User: The target is the bacterial ribonuclease VapC, with this sequence: MYLIDTSVWIDLFRQRDTGPARMLRVLLDQRLPYGITGVIYQEVLQGANSERDFKHLRNYLGSQRFYHPTDFVRSHAEAAHLYVRCRHQGITVRSTIDCLIARIAIEHKLLLLHNDNDYLHLARIEPQLKLARGLTP

The starting minibinder has this sequence: QLTEEELLKAAERFLEVVAEEAREYARARGMSPPSEEIIEFFEARFWMILISLFPGNPKYAEIERKFLKKFRRRLQ

Co-folded model of the target and the binder:
Amino acid sequence: MYLIDTSVWIDLFRQRDTGPARMLRVLLDQRLPYGITGVIYQEVLQGANSERDFKHLRNYLGSQRFYHPTDFVRSHAEAAHLYVRCRHQGITVRSTIDCLIARIAIEHKLLLLHNDNDYLHLARIEPQLKLARGLTP
Amino acid sequence: QLTEEELLKAAERFLEVVAEEAREYARARGMSPPSEEIIEFFEARFWMILISLFPGNPKYAEIERKFLKKFRRRLQ
């Protein structure tokens, strides 16, 4: 089961031909299941260029599978702990949102499909974070 | 790699598939033809397929407009 990060959605909408975007296209074309989170949903919606596009995104993504923190308080604490662990080892993570997405992926045993080097750094600190590379040319 | 002609044919086939799904969904609920709400739901699905089919196509806005208009006509 894939969790599709915001970075991959952005690649798709900017019509970039990246490995992760190709994998997302396969999932969409074959109507295969994938997941998003509430924060991924929000970030993708925030990228809409028109009210029409916003409505289409809301209607499409709002009916997809959402993965949530398994325990609201604990999951956020564990995401914060992941951030602190990275900083302690001299690894800079630019987004607290990435830590929460990573934590949700770990809790639900999802493969995180991404195009954001911060997740590579997180996976070095937290081996339970499983990353997907997508399709190569 | 599919050519643009092959992608346009694929879009046509997806239009037919998604339109039929919308009609079946409506029929199952005693709503023939589909209500505006049903049309919008399935239009969003078809719209996402169009985005996925035409990466980097400079004519995408025109393709999108043409296919979404055709999709609605099939359901109205």
């Amino acid at each position: 089961m894939y969790l599709i990060d915001t970075s991959v959605w952005i690649d798709l909408f900017r019509q970039r031909d990246t490995g992760p975007a190709r994998m997302l296209r396969v999932l969409l074309d074959q109507r295969l299941p994938y997941g998003i989170t509430g924060v991924i949903y929000q970030e993708v919606l925030q990228g809409a260029n028109s009210e029409r596009d916003f409505k289409h995104l809301r209607n499409y993504l709002g009916s997809q599978r959402f993965y949530h923190p398994t325990d609201f308080v604990r999951s956020h604490a564990e995401a914060a702990h992941l951030y602190v662990r990275c900083r302690h080892q001299g690894i800079t993570v630019r987004s607290t949102i990435d830590c929460l997405i990573a934590r949700i992926a770990i809790e639900h045993k999802l493969l995180l499909l991404h195009n954001d080097n911060d997740y590579l750094h997180l996976a070095r600190i937290e081996p339970q974070l499983k990353l997907a590379r997508g399709l190569t040319p | 790699q599919l050519t643009e002609e092959e992608l346009l044919k694929a879009a046509e086939r997806f239009l037919e598939v998604v339109a039929e799904e919308a009609r079946e969904y409506a029929r199952a609920r005693g709503m023939s033809p589909p209500s505006e709400e049903i049309i919008e739901f399935f239009e969003a699905r078809f719209w996402m397929i169009l985005i996925s089919l035409f990466p980097g196509n400079p004519k995408y806005a025109e393709i999108e407009r043409k296919f979404l208009k055709k999709f609605r006509r099939r359901l109205q």

All structures and outcomes discussed here are computed predictions, unverified by experiment.

Does a binder mutant with V to E at position 17, E to R at position 20 and P to L at position 55 bind less or more avidly than the starting sequence?

Expert: More avidly, by prediction, so it becomes the parent sequence. The start has no reliable docking position, whereas the mutant rests its loop residue L55 against target L12, Q15, D17, A21, R22 and R25. Binder E17 and R20, in helix 1, make no lasting contact, so leucine is the likeliest contributor, though it is not tested alone.

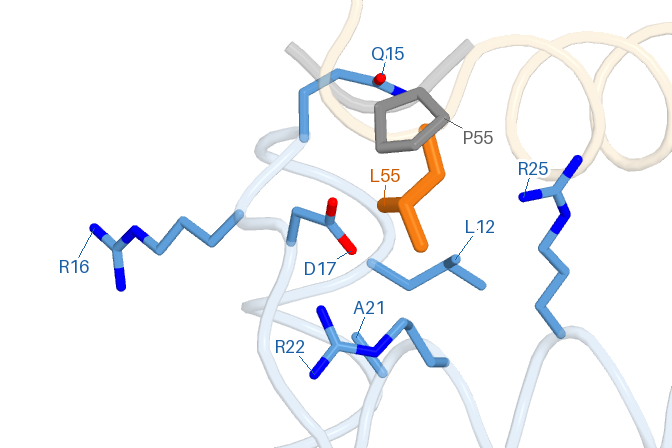
P to L at position 55, with the old side chain gray, the new one orange and target residues, including L12, Q15, A21 and R22, blue. Each close-up shows one of several predicted models, with close polar atoms joined by dashes; the description keeps to bonds found in a majority of the models.

User: Can a mutant with M to V at position 48 and I to N at position 51 out-bind the parent sequence?

Expert: Yes, it is predicted to, and both helix 2 replacements are kept. Binder residue 48 trades target L28 for F13 while staying against target Y60. Binder residue 51 leaves target L12, keeps F13 and gains a hydrogen bond to Q15. That polar pairing may help offset a lost bond between the backbone of binder S52 and target R25.

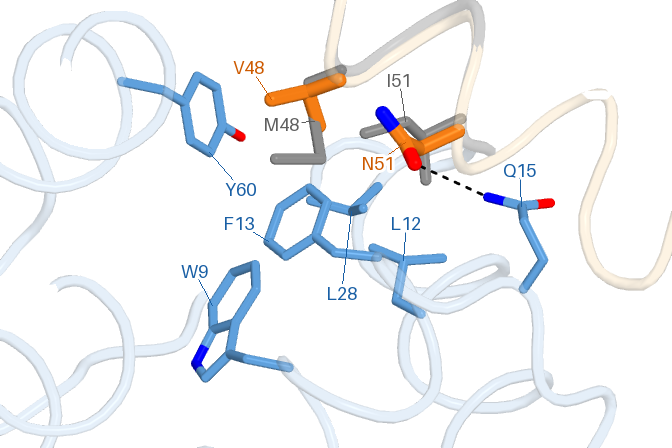
M to V at position 48 and I to N at position 51, with target L12, F13, Q15, L28 and Y60.

User: Do L to I at position 8, F to Y at position 14 and S to A at position 52 make binding tighter?

Expert: Yes, modelled binding is tighter, and all three carry forward. Binder Y14, with its added hydroxyl, takes over the hydrogen bond to target D29 from binder S52, while the small A52 settles against target R25. Binder E64 also gains a salt bridge to target R52. Position 8 has no stable contact before or after.

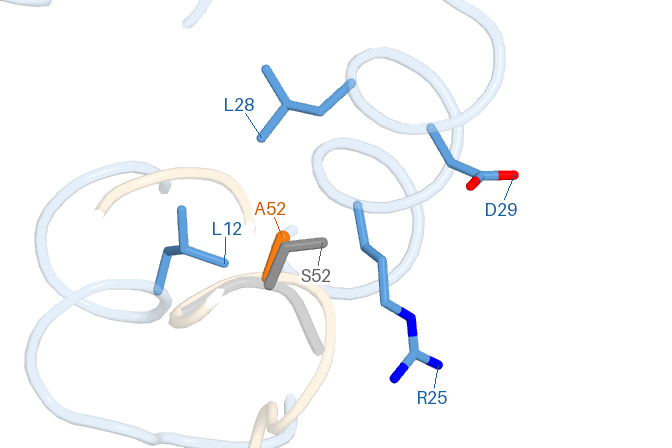
S to A at position 52, with target L12, R25, L28 and D29.

User: Are R to K at position 45, N to D at position 57 and L to M at position 68 likely to harm binding?

Expert: Yes, they are predicted to be very harmful, so the parent sequence stays. There, binder R45 lies against target Y60, binder N57 grazes target Q15, and binder L68 grazes target R52 and H56. Lysine may cover an aromatic ring less well than arginine's flat guanidinium group, but the mutant cannot be placed reliably enough to tell.

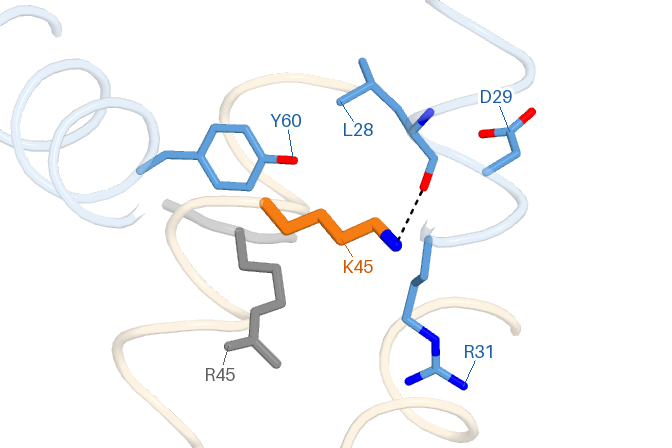
R to K at position 45, with target L28, D29, R31 and Y60.

User: With A to I at position 44, L to N at position 55 and L to W at position 68, is binding less or more avid?

Expert: Far less avid in the model, and the mutant, which has no dependable docking, is dropped. Binder A44 fits against target H56, N59 and Y60, where isoleucine may be too bulky. Asparagine would put a polar amide where leucine packs, and tryptophan adds bulk at a marginal contact. Any of them could be responsible.

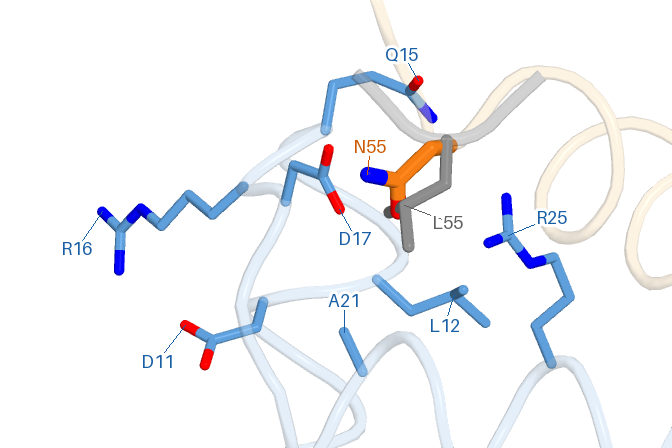
L to N at position 55, overlaid on the parent's pose, with target L12, Q15, D17 and A21.

User: Can A to I at position 44, W to Y at position 47 and A to E at position 52 beat the parent sequence?

Expert: No, the mutant's predicted binding falls far short, and no convincing complex emerges. In the parent sequence, binder W47 spans target F13, H56 and L57, a surface tyrosine may cover less fully. Both closely packed alanines also grow, so crowding is another possible cause.

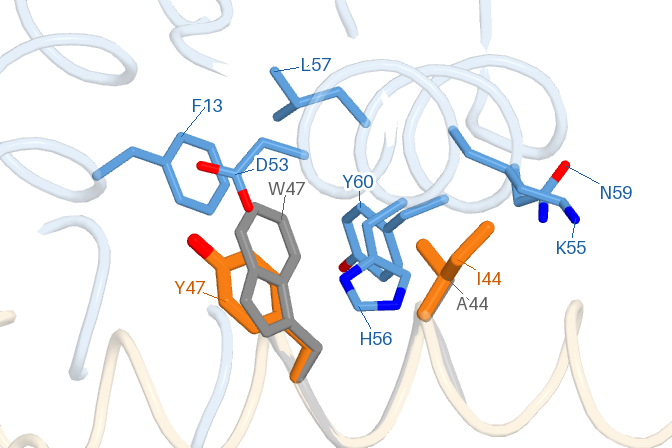
W to Y at position 47 and A to I at position 44, overlaid on the parent's pose, with target F13, H56, L57, N59 and Y60.

User: Does a mutant with Q to M at position 1, F to K at position 41 and W to Y at position 47 bind more tightly?

Expert: No, computed binding is much weaker. Binder Y47 keeps target F13 and H56 and hydrogen bonds to D53, but loses L57. Binder K41 loses phenylalanine's contact with target S63, and position 1 remains uninvolved. Although binder V48 reaches target L28, the gains apparently cannot replace the lost aromatic packing.

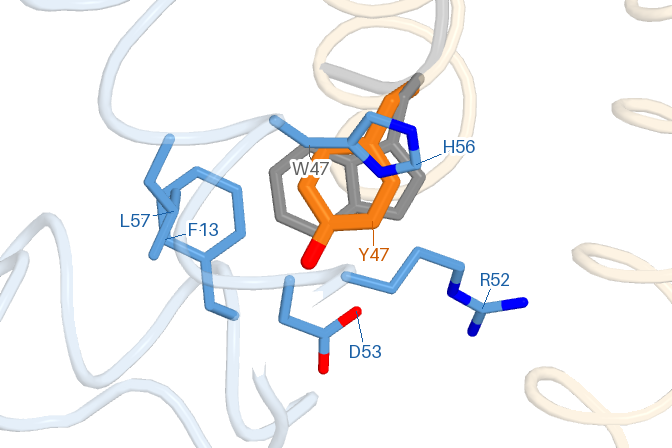
W to Y at position 47, with target F13, D53, H56 and L57.

User: Are V to I at position 48 and Y to Q at position 60 likely to be harmful?

Expert: Yes, severe harm is expected, and the binder's placement becomes uncertain. Binder V48 sits against target F13 and Y60, where isoleucine's extra carbon may fit poorly. The binder's own Y60, in helix 3, loses the ring it lays against target Q15. The two effects cannot be separated here.

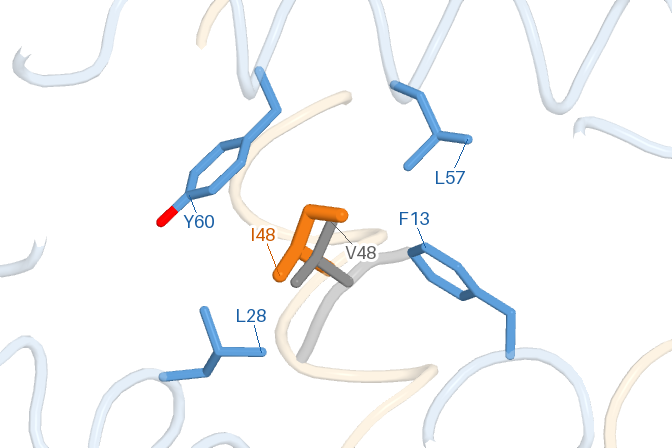
V to I at position 48, with target F13, L28, L57 and Y60.

User: Is binding less or more avid with E to V at position 17, E to D at position 40 and N to W at position 51?

Expert: Much less avid, according to the prediction. Salt bridges vanish between binder E17 and target R31 and between binder E40 and target K55, leaving only glancing contacts. Binder W51 covers target L12, F13 and Q15 but lacks asparagine's hydrogen bond to Q15. These polar losses seem to outweigh a new hydrogen bond from binder E43 to target H56.

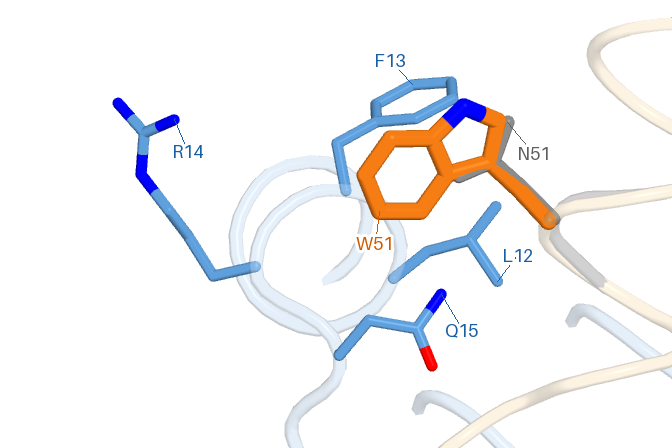
N to W at position 51, with target L12, F13, R14 and Q15.

User: Can a mutant with E to F at position 17, L to E at position 55 and Y to F at position 60 out-bind the parent sequence?

Expert: No, it falls far short in the model and finds no settled position. Phenylalanine at 17 cannot form the salt bridge to target R31, and binder residue 60 loses its hydroxyl beside target Q15. Glutamate at 55 would bring a negative charge near the target's nonpolar L12 and acidic D17, plausibly a poor match for both.

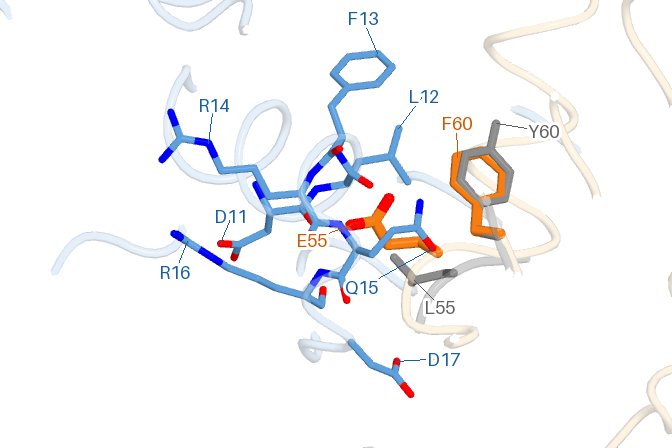
L to E at position 55 and Y to F at position 60, overlaid on the parent's pose, with target L12, Q15 and D17.

User: Do E to L at position 17, E to T at position 40 and L to V at position 53 tighten binding?

Expert: No, predicted binding is far weaker. The salt bridges to target R31 and K55 again disappear, while binder residue 53 still only brushes target R25. Binder W47 and V48 gain contacts with target D53 and L28, respectively, but these may not compensate for the missing charge pairs.

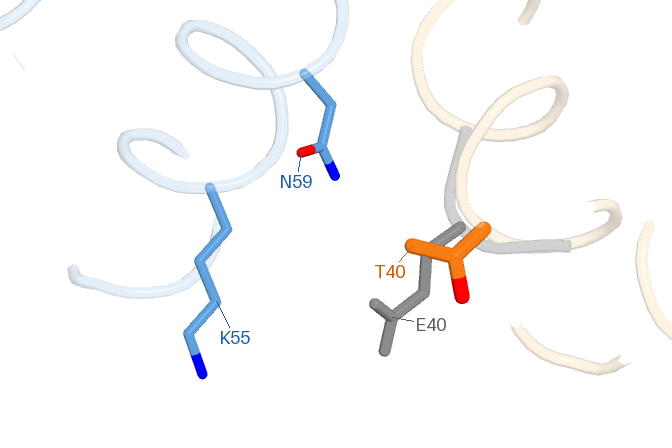
E to T at position 40, with target K55 and N59.

User: Are L to D at position 53 and G to R at position 56 likely to hurt binding?

Expert: Yes, the computed penalty is large, with no trustworthy bound arrangement. Binder G56 hydrogen bonds through its backbone to target Q15, and arginine may disfavor a loop shape that glycine allows. Binder L53 hardly meets target R25, but aspartate there could destabilize helix 2.

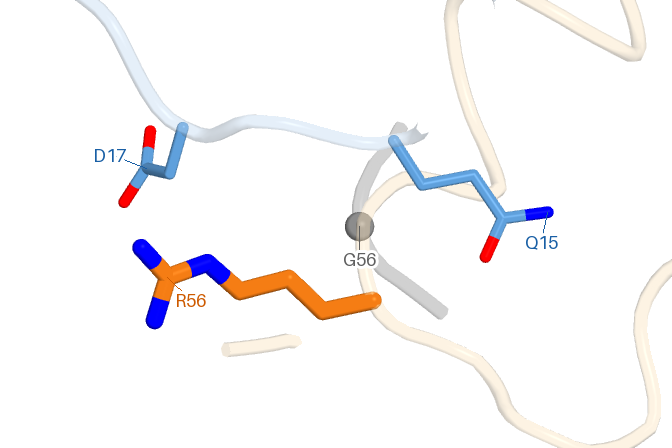
G to R at position 56, with target Q15 and D17.

User: Does a mutant with E to F at position 43, L to F at position 53 and F to Y at position 54 bind less or more avidly?

Expert: Far less avidly, the model suggests, and its docking is unresolved. The original residues only skim target H56, R25 and Q15, respectively, so lost contacts do not explain the result. Larger side chains might crowd the rim of the interface.

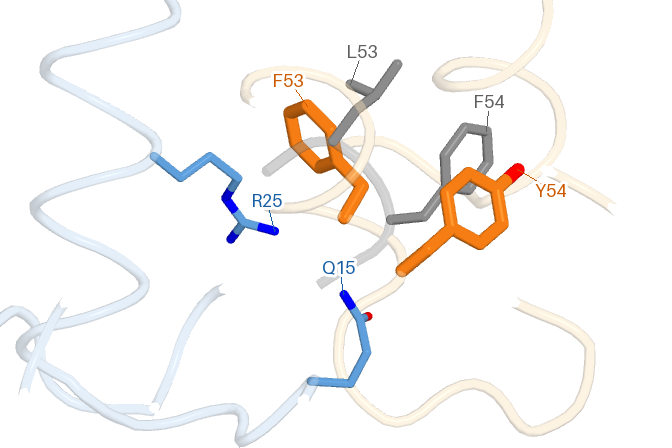
L to F at position 53 and F to Y at position 54, overlaid on the parent's pose, with target Q15 and R25.

User: Can L to P at position 2, I to L at position 49 and K to R at position 59 improve on the parent sequence?

Expert: Yes, predicted binding improves, and this mutant becomes the parent sequence. Binder L49 reaches target L28, where isoleucine had no stable contact. Binder V48 also gains target L28, and binder W47 gains target D53. The broader packing may outweigh binder R45 approaching the similarly charged target R31. Positions 2 and 59 stay off the interface.

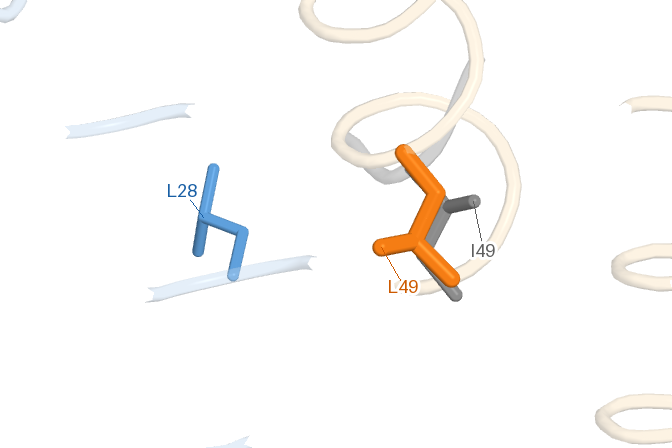
I to L at position 49, with target L28.

User: With E to P at position 40 and A to P at position 61, does the binder hold the target more tightly?

Expert: Yes, it is modelled to bind more tightly, and both prolines are kept. Their own contacts do not explain why: residue 40 by now only grazes target N59, before and after, and residue 61 has no steady partner. Elsewhere, binder F41 shifts from target S63 to N59, binder E43 settles on target H56, and binder N51 adds a backbone hydrogen bond to target Q15. Proline's rigidity may help position helices 2 and 3.

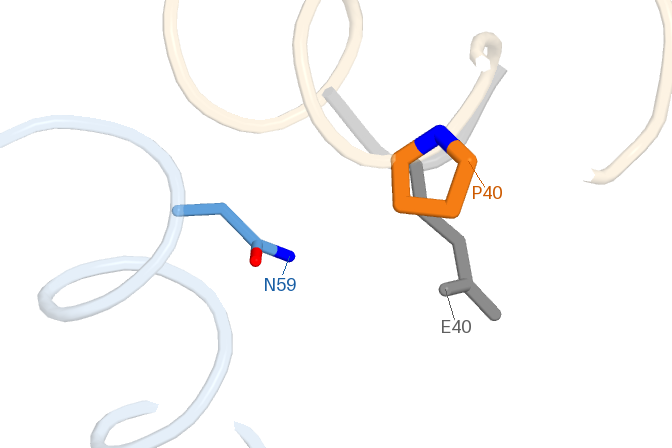
E to P at position 40, with target N59.

User: Are A to V at position 44, A to F at position 52 and L to V at position 55 likely to be harmful?

Expert: Yes, they are predicted to be highly damaging, leaving no credible docking. Enlarging the alanines could push helix 2 away from target H56, N59, Y60 and R25. The shorter valine may also fail to fill leucine's site between target L12 and R22.

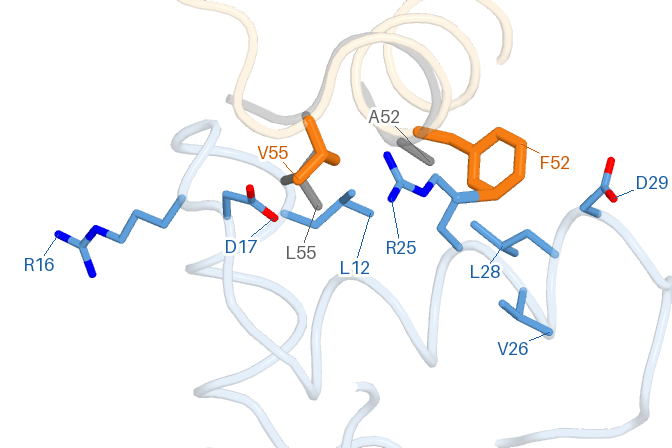
L to V at position 55 and A to F at position 52, with target L12, D17, R25 and L28.

User: Do V to I at position 48 and Y to V at position 60 make binding less or more avid?

Expert: Less avid, by prediction. Binder I48 keeps target F13 and Y60 but loses L28, while binder V60 still meets target Q15. Binder N51 loses its backbone bond to Q15, and binder E64 exchanges its salt bridge with target R52 for a place near the acidic target D53. This suggests a small, unfavorable shift that either replacement could cause.

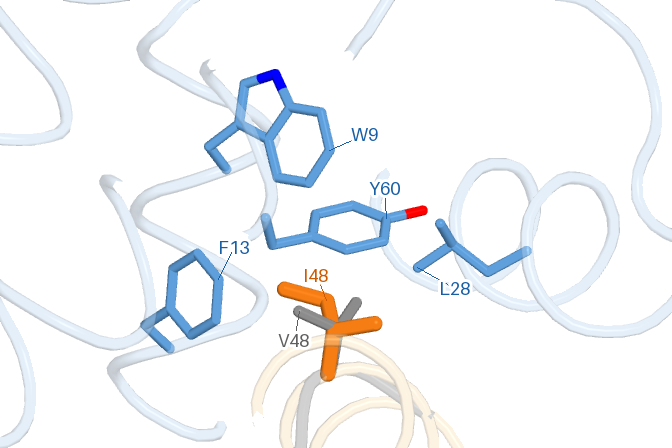
V to I at position 48, with target W9, F13, L28 and Y60.

User: Can a mutant with F to K at position 41, V to M at position 48 and L to P at position 55 out-bind the parent sequence?

Expert: No, it is expected to fall far short. Positions 48 and 55 revert to their starting residues and, like the start, the mutant has no reliable placement. Losing leucine's broad loop contact is a plausible cause, though binder F41 on target N59 and binder V48 on target F13, L28 and Y60 are replaced too.

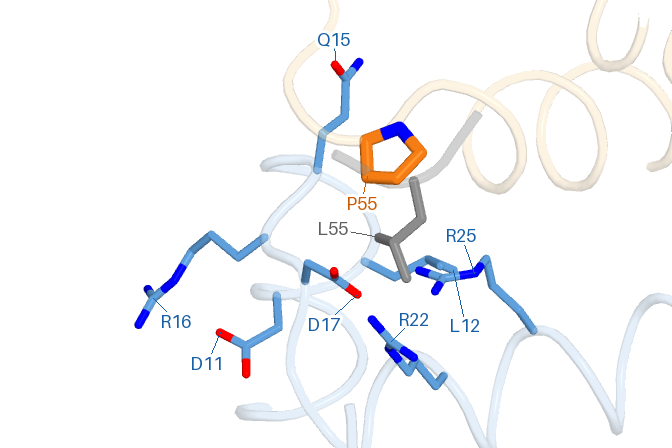
L to P at position 55, with target L12, Q15, D17 and R22.

User: Does a mutant with A to L at position 52 and E to K at position 64 bind more tightly?

Expert: No, computed binding is far weaker, and the complex is poorly defined. Leucine may not fit where alanine meets target R25. Lysine at 64 replaces the acidic partner of target R52 with a positive charge, which would probably repel it.

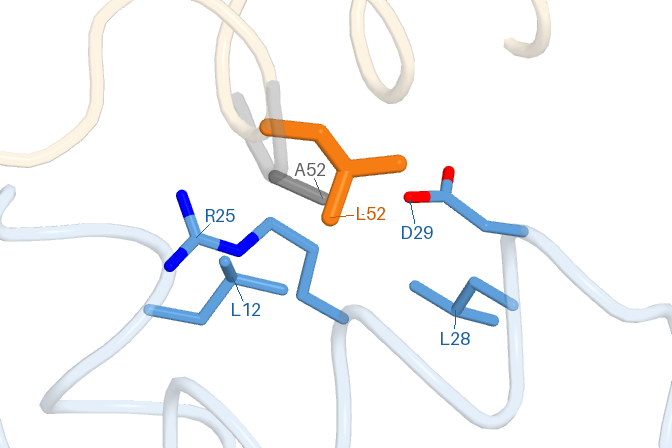
A to L at position 52, with target L12, R25, L28 and D29.

User: Which design is best overall?

Expert: The mutant that introduces prolines at positions 40 and 61, carrying all the replacements kept before it, has a confidently modelled interface and is predicted to bind far better than the start. Its sequence is: QPTEEELIKAAERYLEEVAREAREYARARGMSPPSEEIIPFFEARFWVLLNALFLGNPRYPEIERKFLKKFRRRLQ

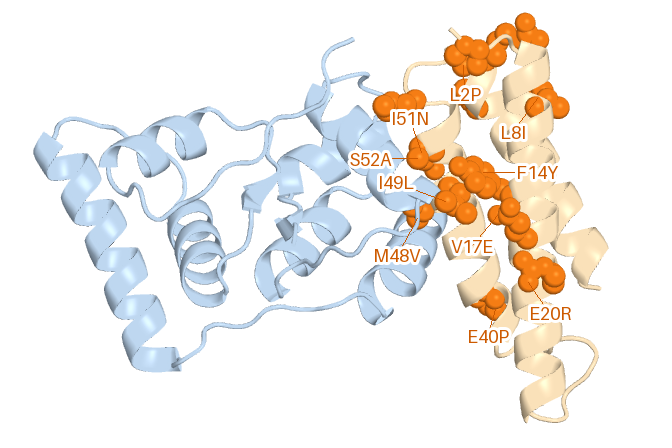
The whole final complex, with the target pale blue, the binder pale orange and side chains that differ from the start as orange spheres.

User: What does this target want from a binder?

Expert: The predictions favor a closely fitting, largely nonpolar face on helix 2. That means a broad tryptophan at 47 against target F13, H56 and L57, a compact valine at 48 against target F13, L28 and Y60, leucine at 49 against target L28, and small alanines at 44 and 52. In the following loop, they favor leucine at 55 against target L12, A21 and R22.

Polar partners surround this core. Binder N51 and the G56 backbone hydrogen bond to target Q15, with binder Y60 packed alongside. Binder Y14 hydrogen bonds to target D29, and binder E21 and E64 pair with target R31 and R52, respectively.

Because the replacements come in groups, individual preferences remain inferences. Still, the predictions argue against bulk at 44 or 52, tyrosine at 47, anything larger than valine at 48, proline, valine or polar residues at 55, and removing or reversing acidic side chains that hold salt bridges to the target.